The binder, a nanobody, covers a stretch of helices, strands and loops on a polymerase nucleotidyl transferase domain-containing protein from Alphaproteobacteria. This surface mixes hydrophobic patches with acidic side chains and a few basic ones.

Target sequence: MEKQDIIAKLRENEAALRALGVTHAALFGSRARGDHRPDSDIDIMIEVDPGAQISLYEYVGLKEQIAGFFGVPVDVVSHEALKPAIRPAVTADAIYAF

Starting binder sequence: EVQLVESGGGVVQPGGSLRLSCAASGFTVANSLMSWVRQAPGKGPEWVSSIFRRSGITYYADSVKGRFTISRDNSKNTLYLQMNSLRPEDTALYYCAREELGLYGRTEKSSQGTLVTVSS

The predicted pose of the binder on its target:
């Protein structure tokens, strides 16, 4: 699955993700760089509106929902949970769907 | 019980190389976000490098990019940091960490650290 297909899948689901409080969703990592192995996980970074006040249970459900968009394993990370020092490197790598 | 035991520190001259190892038990390195962090004398912790779970995508601090390489050996459940072209400013206590990411925060389990000294 190429980066364009992954971005398109995220965009197709933008309204549903925004309804859950997601404000941004991006592909990062090897698939964003185009140097992935066929069995590599898809790395997705999200930002969630702090005002949505979602619970840990809702966050687990959100990650499972995003993983369900794809036929390979998905690693979903929150931009705000990353160490501040890593954020610029990951963001420079990222391709935002929205 | 999660444990991280690092090794490979020592004294080297500028331009030299060292390879740090971090043996993990109680969890699988390949399924975890793993990082190297260093703390120079009198300074706060400085992130050095990370390798993401399963995908294995790597990121580096600008200060070490091109000189340091993070890697892992899943058969030995071990994280590595290859440090080349070492400079005196690389002198620090180096430790490895396992990170678990939530929505807005993270939990970190770190090794005790191994000292790397770069001096002539």
């Amino acid at each position: 699955m190429e980066k364009q297909d992954i971005i398109a899948k995220l965009r197709e689901n933008e309204a549903a993700l925004r309804a859950l409080g997601v404000t941004h969703a991006a592909l990062f990592g090897s698939r964003a760089r185009g140097d992935h192995r066929p069995d590599s996980d898809i790395d997705i970074m999200i930002e969630v509106d702090p005002g949505a006040q979602i619970s840990l249970y809702e966050y687990v459900g959100l990650k499972e929902q995003i993983a369900g968009f794809f036929g390979v394993p998905v690693d979903v990370v929150s931009h705000e949970a990353l160490k501040p020092a890593i954020r610029p490197a990951v963001t420079a790598d990222a391709i935002y769907a929205f | 019980e999660v444990q991280l035991v690092e090794s490979g520190g020592g004294v080297v001259q500028p331009g030299g190389s060292l390879r740090l190892s971090c043996a993990a038990s109680g969890f699988t390195v390949a399924n975890s976000l793993m990082s190297w962090v260093r703390q120079a004398p009198g300074k706060g912790p400085e992130w050095v490098s990370s390798i993401f779970r399963r995908s294995g995508i790597t990121y580096y601090a600008d200060s070490v990019k091109g000189r340091f390489t993070i890697s892992r050996d899943n058969s030995k459940n071990t994280l590595y940091l290859q440090m080349n072209s070492l400079r005196p400013e690389d002198t620090a206590l180096y430790y490895c960490a396992r990170e678990e990411l939530g929505l807005y925060g993270r939990t970190e389990k770190s090794s005790q650290g191994t000292l790397v000294t770069v001096s002539s």

All structures and binding effects described here are predicted, and none is measured. Numbering runs sequentially along each chain, without an antibody scheme. Each round mutates the parent, meaning the best binder so far.

## Round 1: R106W

Binder R106 rests against target K83, bringing like charges together. Compared with the parent, the R106W variant ranks far lower for predicted binding. No reliable bound pose emerges. Tryptophan removes the charge, but its bulky ring is probably hard to fit here.

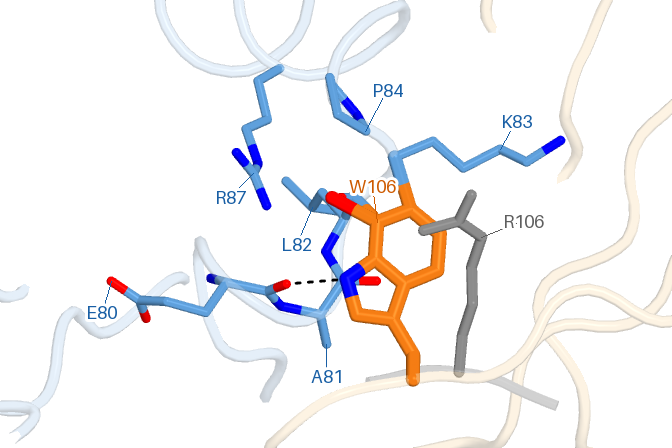
R106W beside target A81, L82 and K83, with the old side chain gray, the new one orange and target residues blue. In every panel, a dashed line is a polar contact in that particular model; a bond that most other predictions lack is treated as absent in the text.

## Round 2: S55K

Binder S55 hydrogen-bonds to target D43. Given S55K, the binder is expected to bind much more weakly. It cannot be placed with confidence. Although lysine complements aspartate in charge, it may be too long for a spot that a short hydroxyl fills.

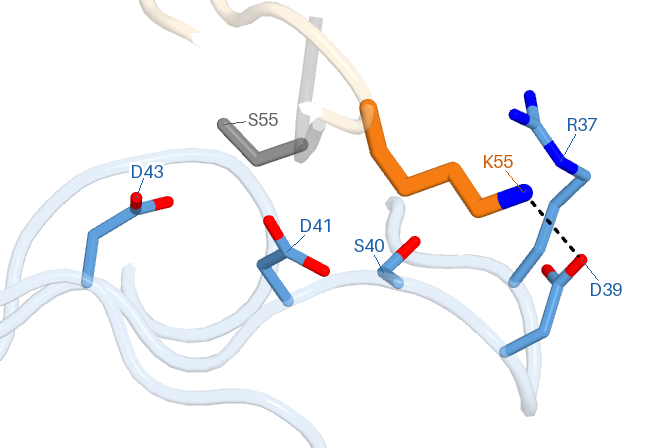
S55K near target D39, D41 and D43.

## Round 3: L103W

Binder L103 lies against target V48, I54 and Y59, and its backbone hydrogen-bonds to target S78. Owing to L103W, the modelled complex weakens sharply. Its geometry is uncertain, but this hydrophobic patch plausibly lacks room for a double ring.

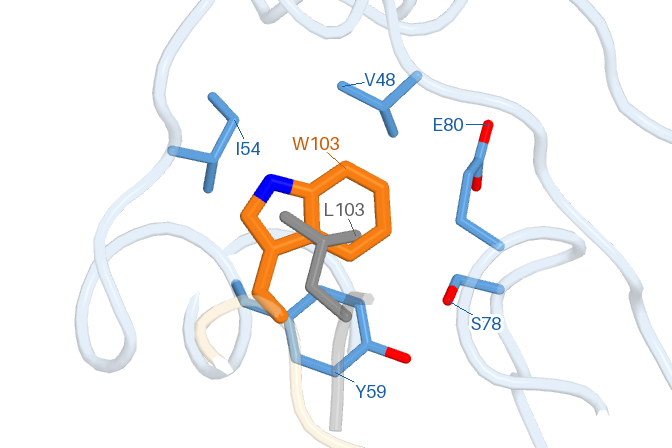
L103W among target V48, I54, Y59 and S78.

## Round 4: R106S

The parent is still the starting design, with its R106 pressed against target K83. Benchmarked against it, the R106S variant ranks higher for predicted binding and becomes the parent.

Serine only grazes target A81 and K83. Elsewhere, binder F52 picks up target V90 and binder L101 picks up target L82, while binder F52 and Y59 both lose target I86. The likely benefit is relief of charge repulsion without the bulk of tryptophan, so a residue can help by touching less.

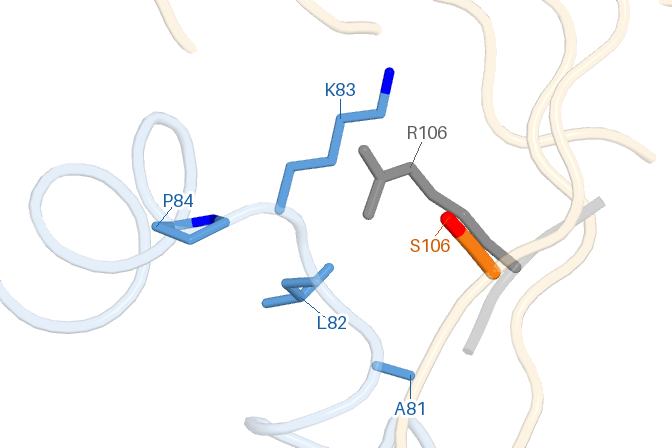
R106S next to target A81 and K83.

## Round 5: R53T+G102F

Binder R53 forms a salt bridge with target D75 but sits near the positive target K63, while binder G102 brushes target Y59, S78 and A81. With R53T+G102F, the binder is predicted to bind far worse. No dependable pose shows why. Losing the salt bridge could be responsible, as could crowding where glycine stood.

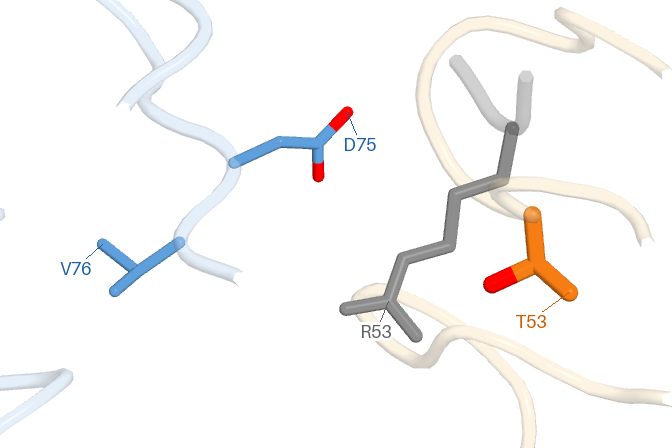
R53T beside target D75 and V76.

## Round 6: R54L+Y59P

Binder R54 pairs with target D41, touches target D75 and hydrogen-bonds to the target's V74 backbone. Binder Y59 packs against target F28, A89, V90 and D93 and bonds to the target's G29 backbone. R54L+Y59P greatly weakens the predicted complex. The new contacts are unclear, but neither replacement can make those polar bonds, and proline may also distort the binder's backbone.

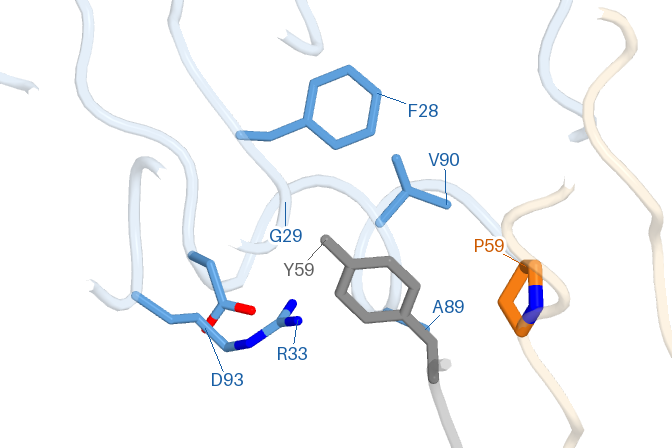
Y59P facing target F28, G29, V90 and D93.

## Round 7: F52M+R54K

Binder F52 nestles against target F28, V77, L82 and V90, and binder R54 holds its salt bridge to target D41. Against the parent, F52M+R54K ranks far lower for computed binding, with no trustworthy pose. Both mutations look conservative, yet methionine lacks the flat ring and lysine lacks arginine's forked tip. Either difference might matter.

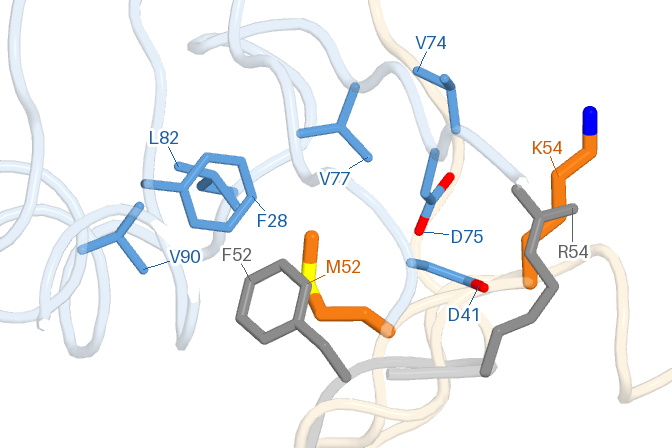
F52M+R54K with target F28, D41, D75 and L82.

## Round 8: L101V+G105E

Binder L101 contacts target V77, A81 and L82, while binder G105 skims target E80 and A81. If given L101V+G105E, the binder is expected to hold the target far less well. Its placement is unresolved. Valine may fall short of the hydrophobic patch, or glutamate may be crowded or repelled by target E80.

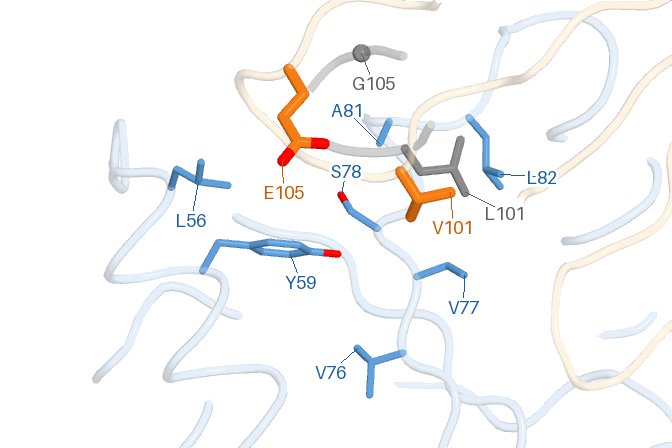
L101V+G105E near target V77, A81 and L82.

## Round 9: Y59H+L101D

Binder Y59 covers the patch around target F28 and V90, and binder L101 covers target V77, A81 and L82. Owing to Y59H+L101D, the modelled complex becomes much weaker and has no well-defined arrangement. Burying aspartate against nonpolar residues is usually costly, and histidine lacks tyrosine's reach, but the pair does not separate these effects.

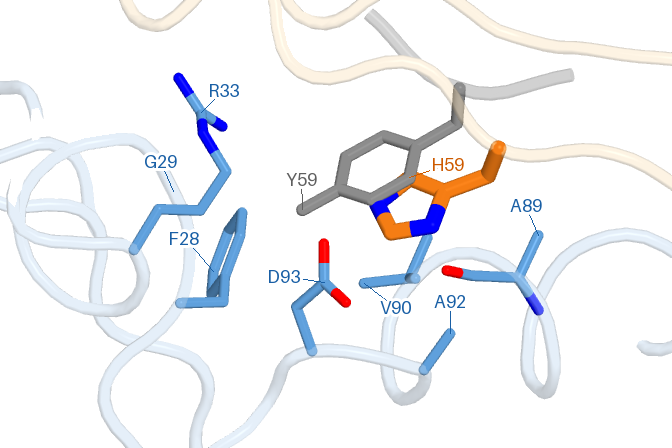
Y59H opposite target F28, A89, V90 and D93.

## Round 10: I57D+Y59K

Binder I57 leans on target G29 and R33, close to where binder Y59 bonds to the target backbone. Relative to the parent, I57D+Y59K ranks far lower for predicted binding. No convincing pose results. Both new charges may be costly to strip of water, and lysine is unlikely to reproduce aromatic packing.

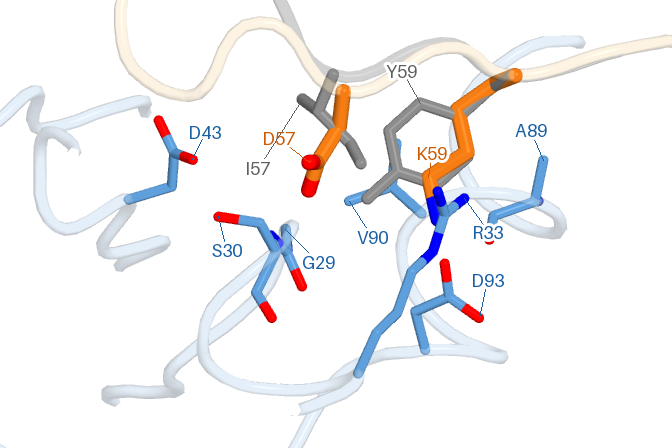
I57D+Y59K laid onto the parent's pose, near target G29, R33, D43 and D93.

## Round 11: G105L

Binder G105 makes only glancing contact with target E80 and A81. Given G105L, the binder is predicted to bind much worse. It has no reliable placement, and such light contacts do not explain the drop. The loop may need glycine's small size or its unusual backbone freedom.

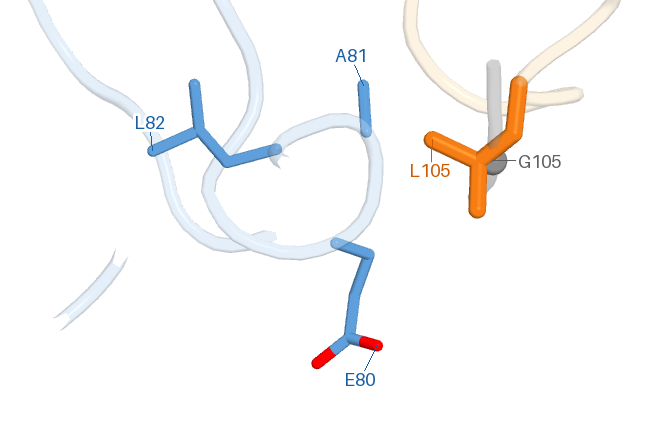
G105L beside target E80, A81 and L82.

## Round 12: I57Q+Y104V

Binder I57 touches target G29 and R33. Binder Y104 lies against target P50 and E80 and hydrogen-bonds to the target's D49 backbone. With I57Q+Y104V, the computed complex weakens severely, leaving its contacts in doubt. Valine has neither tyrosine's ring nor its hydroxyl, a plausible cause, although the glutamine may contribute.

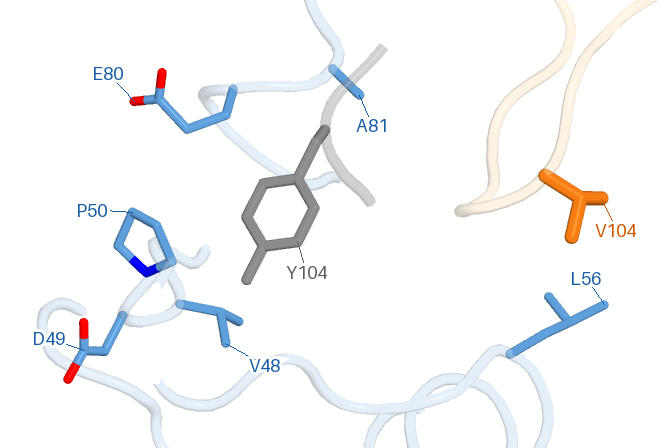
Y104V overlaid on the parent's pose, by target D49, P50 and E80.

## Round 13: T58V+G105T

Binder T58 makes a backbone hydrogen bond with target R33, and binder G105 sits lightly by target E80 and A81. The T58V+G105T variant ranks far below the parent for predicted binding and yields no clear pose. Valine could in principle keep a backbone bond, so suspicion falls on losing the glycine, as in round 11, though T58V is untested alone.

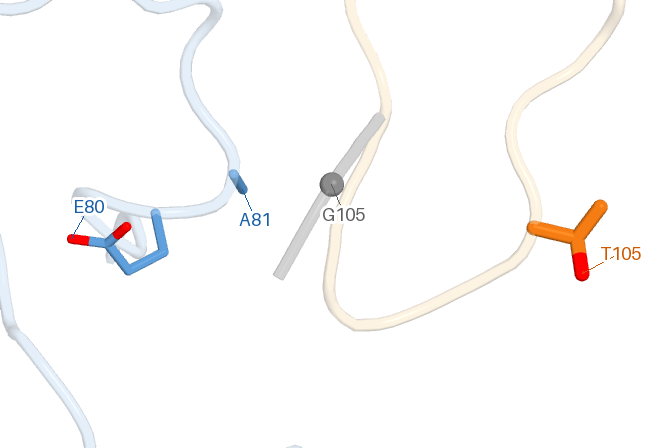
G105T placed on the parent's pose, next to target E80 and A81.

## Round 14: I57T+L103I

Binder I57 rests on target G29 and R33, and binder L103 on target V48, I54 and Y59. If the binder is given I57T+L103I, it is expected to bind better, and both mutations carry forward.

Binder T57 keeps target G29, gives up target R33 and adds hydrogen bonds to target D43 and the target's S30 backbone. Binder I103 trades target V48 for target L56, retaining its other packing and its backbone bond to target S78. The small hydroxyl probably satisfies nearby polar groups, while isoleucine reshapes the packing at the same volume as leucine. Either or both could supply the gain.

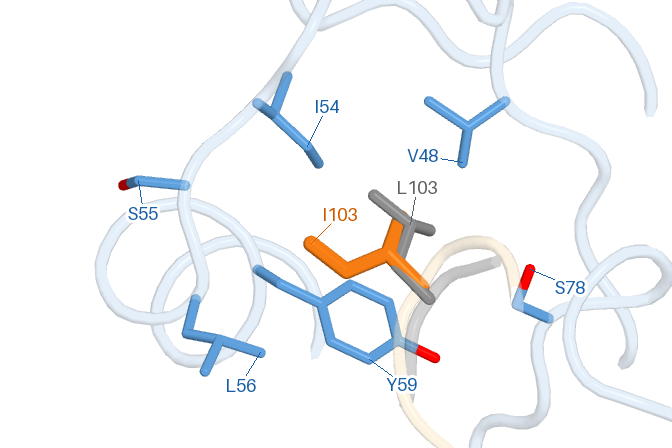
L103I among target V48, I54, L56 and Y59.

## Round 15: F52I+S55V

In the new parent, F52 meets target F28, V77, L82, I86 and V90, and binder S55 bonds to target D43. Owing to F52I+S55V, the predicted complex is far weaker, with no settled geometry. Valine cannot make serine's hydrogen bond, and isoleucine may cover the hydrophobic patch less fully than a ring does.

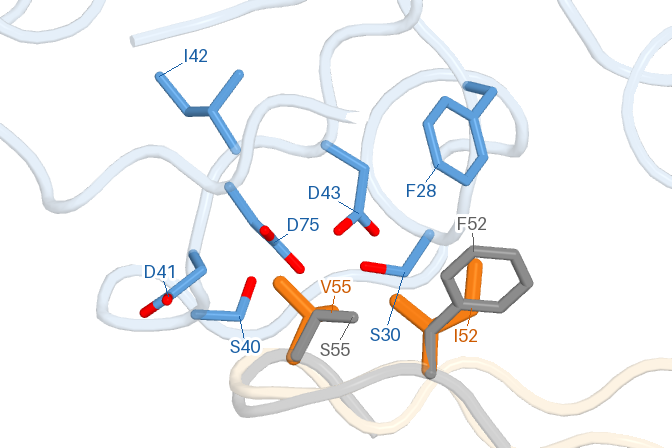
F52I+S55V superimposed on the parent's pose, with target F28, D41 and D43.

## Round 16: A30Y+T57S

Binder A30 has no lasting contact with the target, whereas binder T57 engages target G29, S30 and D43. Benchmarked against the parent, A30Y+T57S ranks higher for predicted binding, and both mutations are kept.

Binder Y30 likewise finds no steady partner, and binder S57 preserves threonine's packing and hydrogen bonds. Binder S55 now touches target D41 and binder Y59 packs against target G29, while binder R53 loses its salt bridge to target D75. The smaller serine may let its neighbours settle closer, but the contacts do not establish which mutation helps.

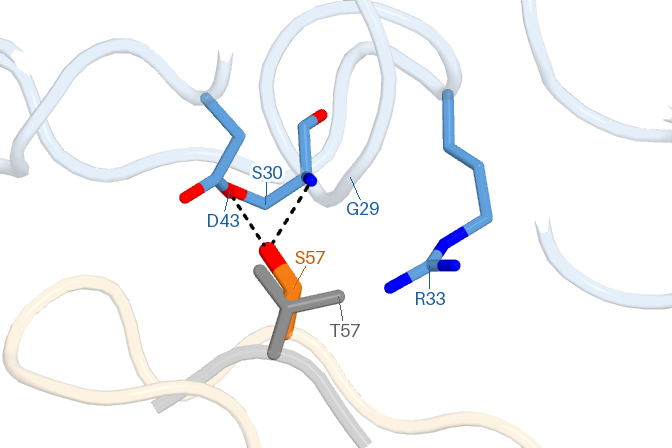
T57S beside target G29, S30, R33 and D43.

## Round 17: Y59H+S106F

Binder Y59 spans target F28, G29, A89, V90 and D93, while binder S106 just reaches target A81 and K83. Given Y59H+S106F, the binder is predicted to bind far worse.

Binder H59 retains only target V90 and loses the backbone hydrogen bond, and binder F106 presses on target K83. Binder S57 gains a bond to target S30, and binder R53 regains its bridge to target D75 while nearing the positive target K63. Lost tyrosine contacts are a likely cause, though a ring at binder position 106 may also hurt, as round 1 suggests.

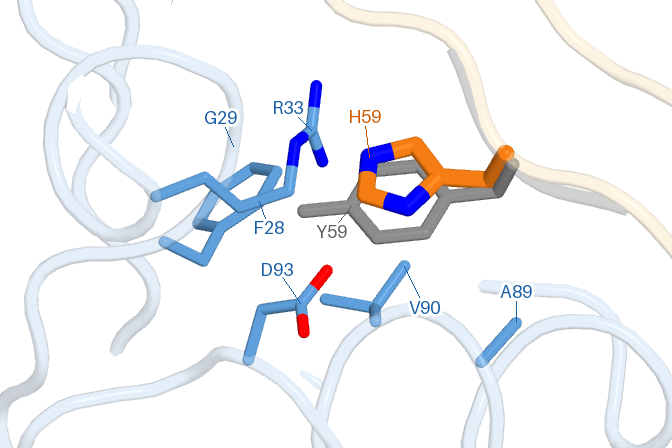
Y59H with target F28, G29, V90 and D93.

## Round 18: F52E+S55H

Binder F52 sits against target F28, L82 and V90, and binder S55 touches target D41 and bonds to target D43. F52E+S55H weakens the modelled complex greatly, and no credible pose remains. Glutamate would bring a charge into a hydrophobic patch, and histidine may overfill the serine's place.

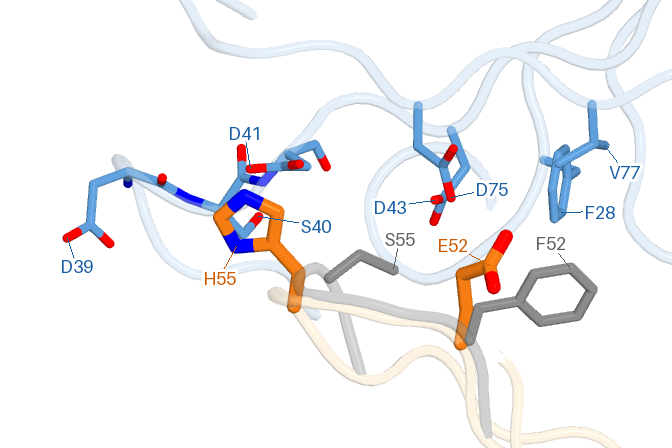
F52E+S55H laid onto the parent's pose, near target F28, D41 and D43.

## What the target wants

The best design carries A30Y+I57S+L103I+R106S relative to the start. It ranks far above the start for predicted binding, and its interface is modelled with confidence.

Final binder sequence: EVQLVESGGGVVQPGGSLRLSCAASGFTVYNSLMSWVRQAPGKGPEWVSSIFRRSGSTYYADSVKGRFTISRDNSKNTLYLQMNSLRPEDTALYYCAREELGIYGSTEKSSQGTLVTVSS

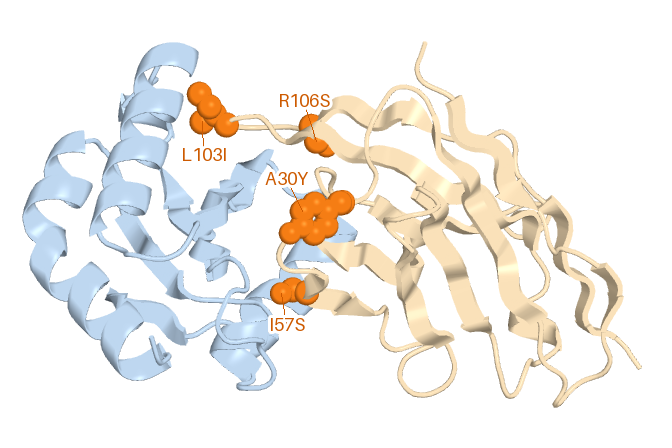
The whole final complex, with the target pale blue, the binder pale orange and side chains that differ from the start as orange spheres.

The predictions favor aromatic residues at binder positions 52 and 59, phenylalanine and tyrosine, over the patch around target F28 and V90, with binder W47 alongside on target A85, I86 and A89. They favor medium aliphatic side chains at binder 101, against target V77, A81 and L82, and at binder 103, against target I54 and Y59.

Around target D43, small hydroxyl residues at binder 55 and 57 fare best. Opposite charges pair binder R54 with target D41 and binder E108 with target K83, while binder 106, beside that same lysine, does best small and neutral.

The clearest things to avoid come from single mutations: tryptophan at binder 103 or 106, arginine at 106, lysine at 55 and leucine in place of G105. Paired mutations suggest, less directly, preserving the binder's aromatic rings at 52, 59 and 104 and keeping charges off the target's hydrophobic patches.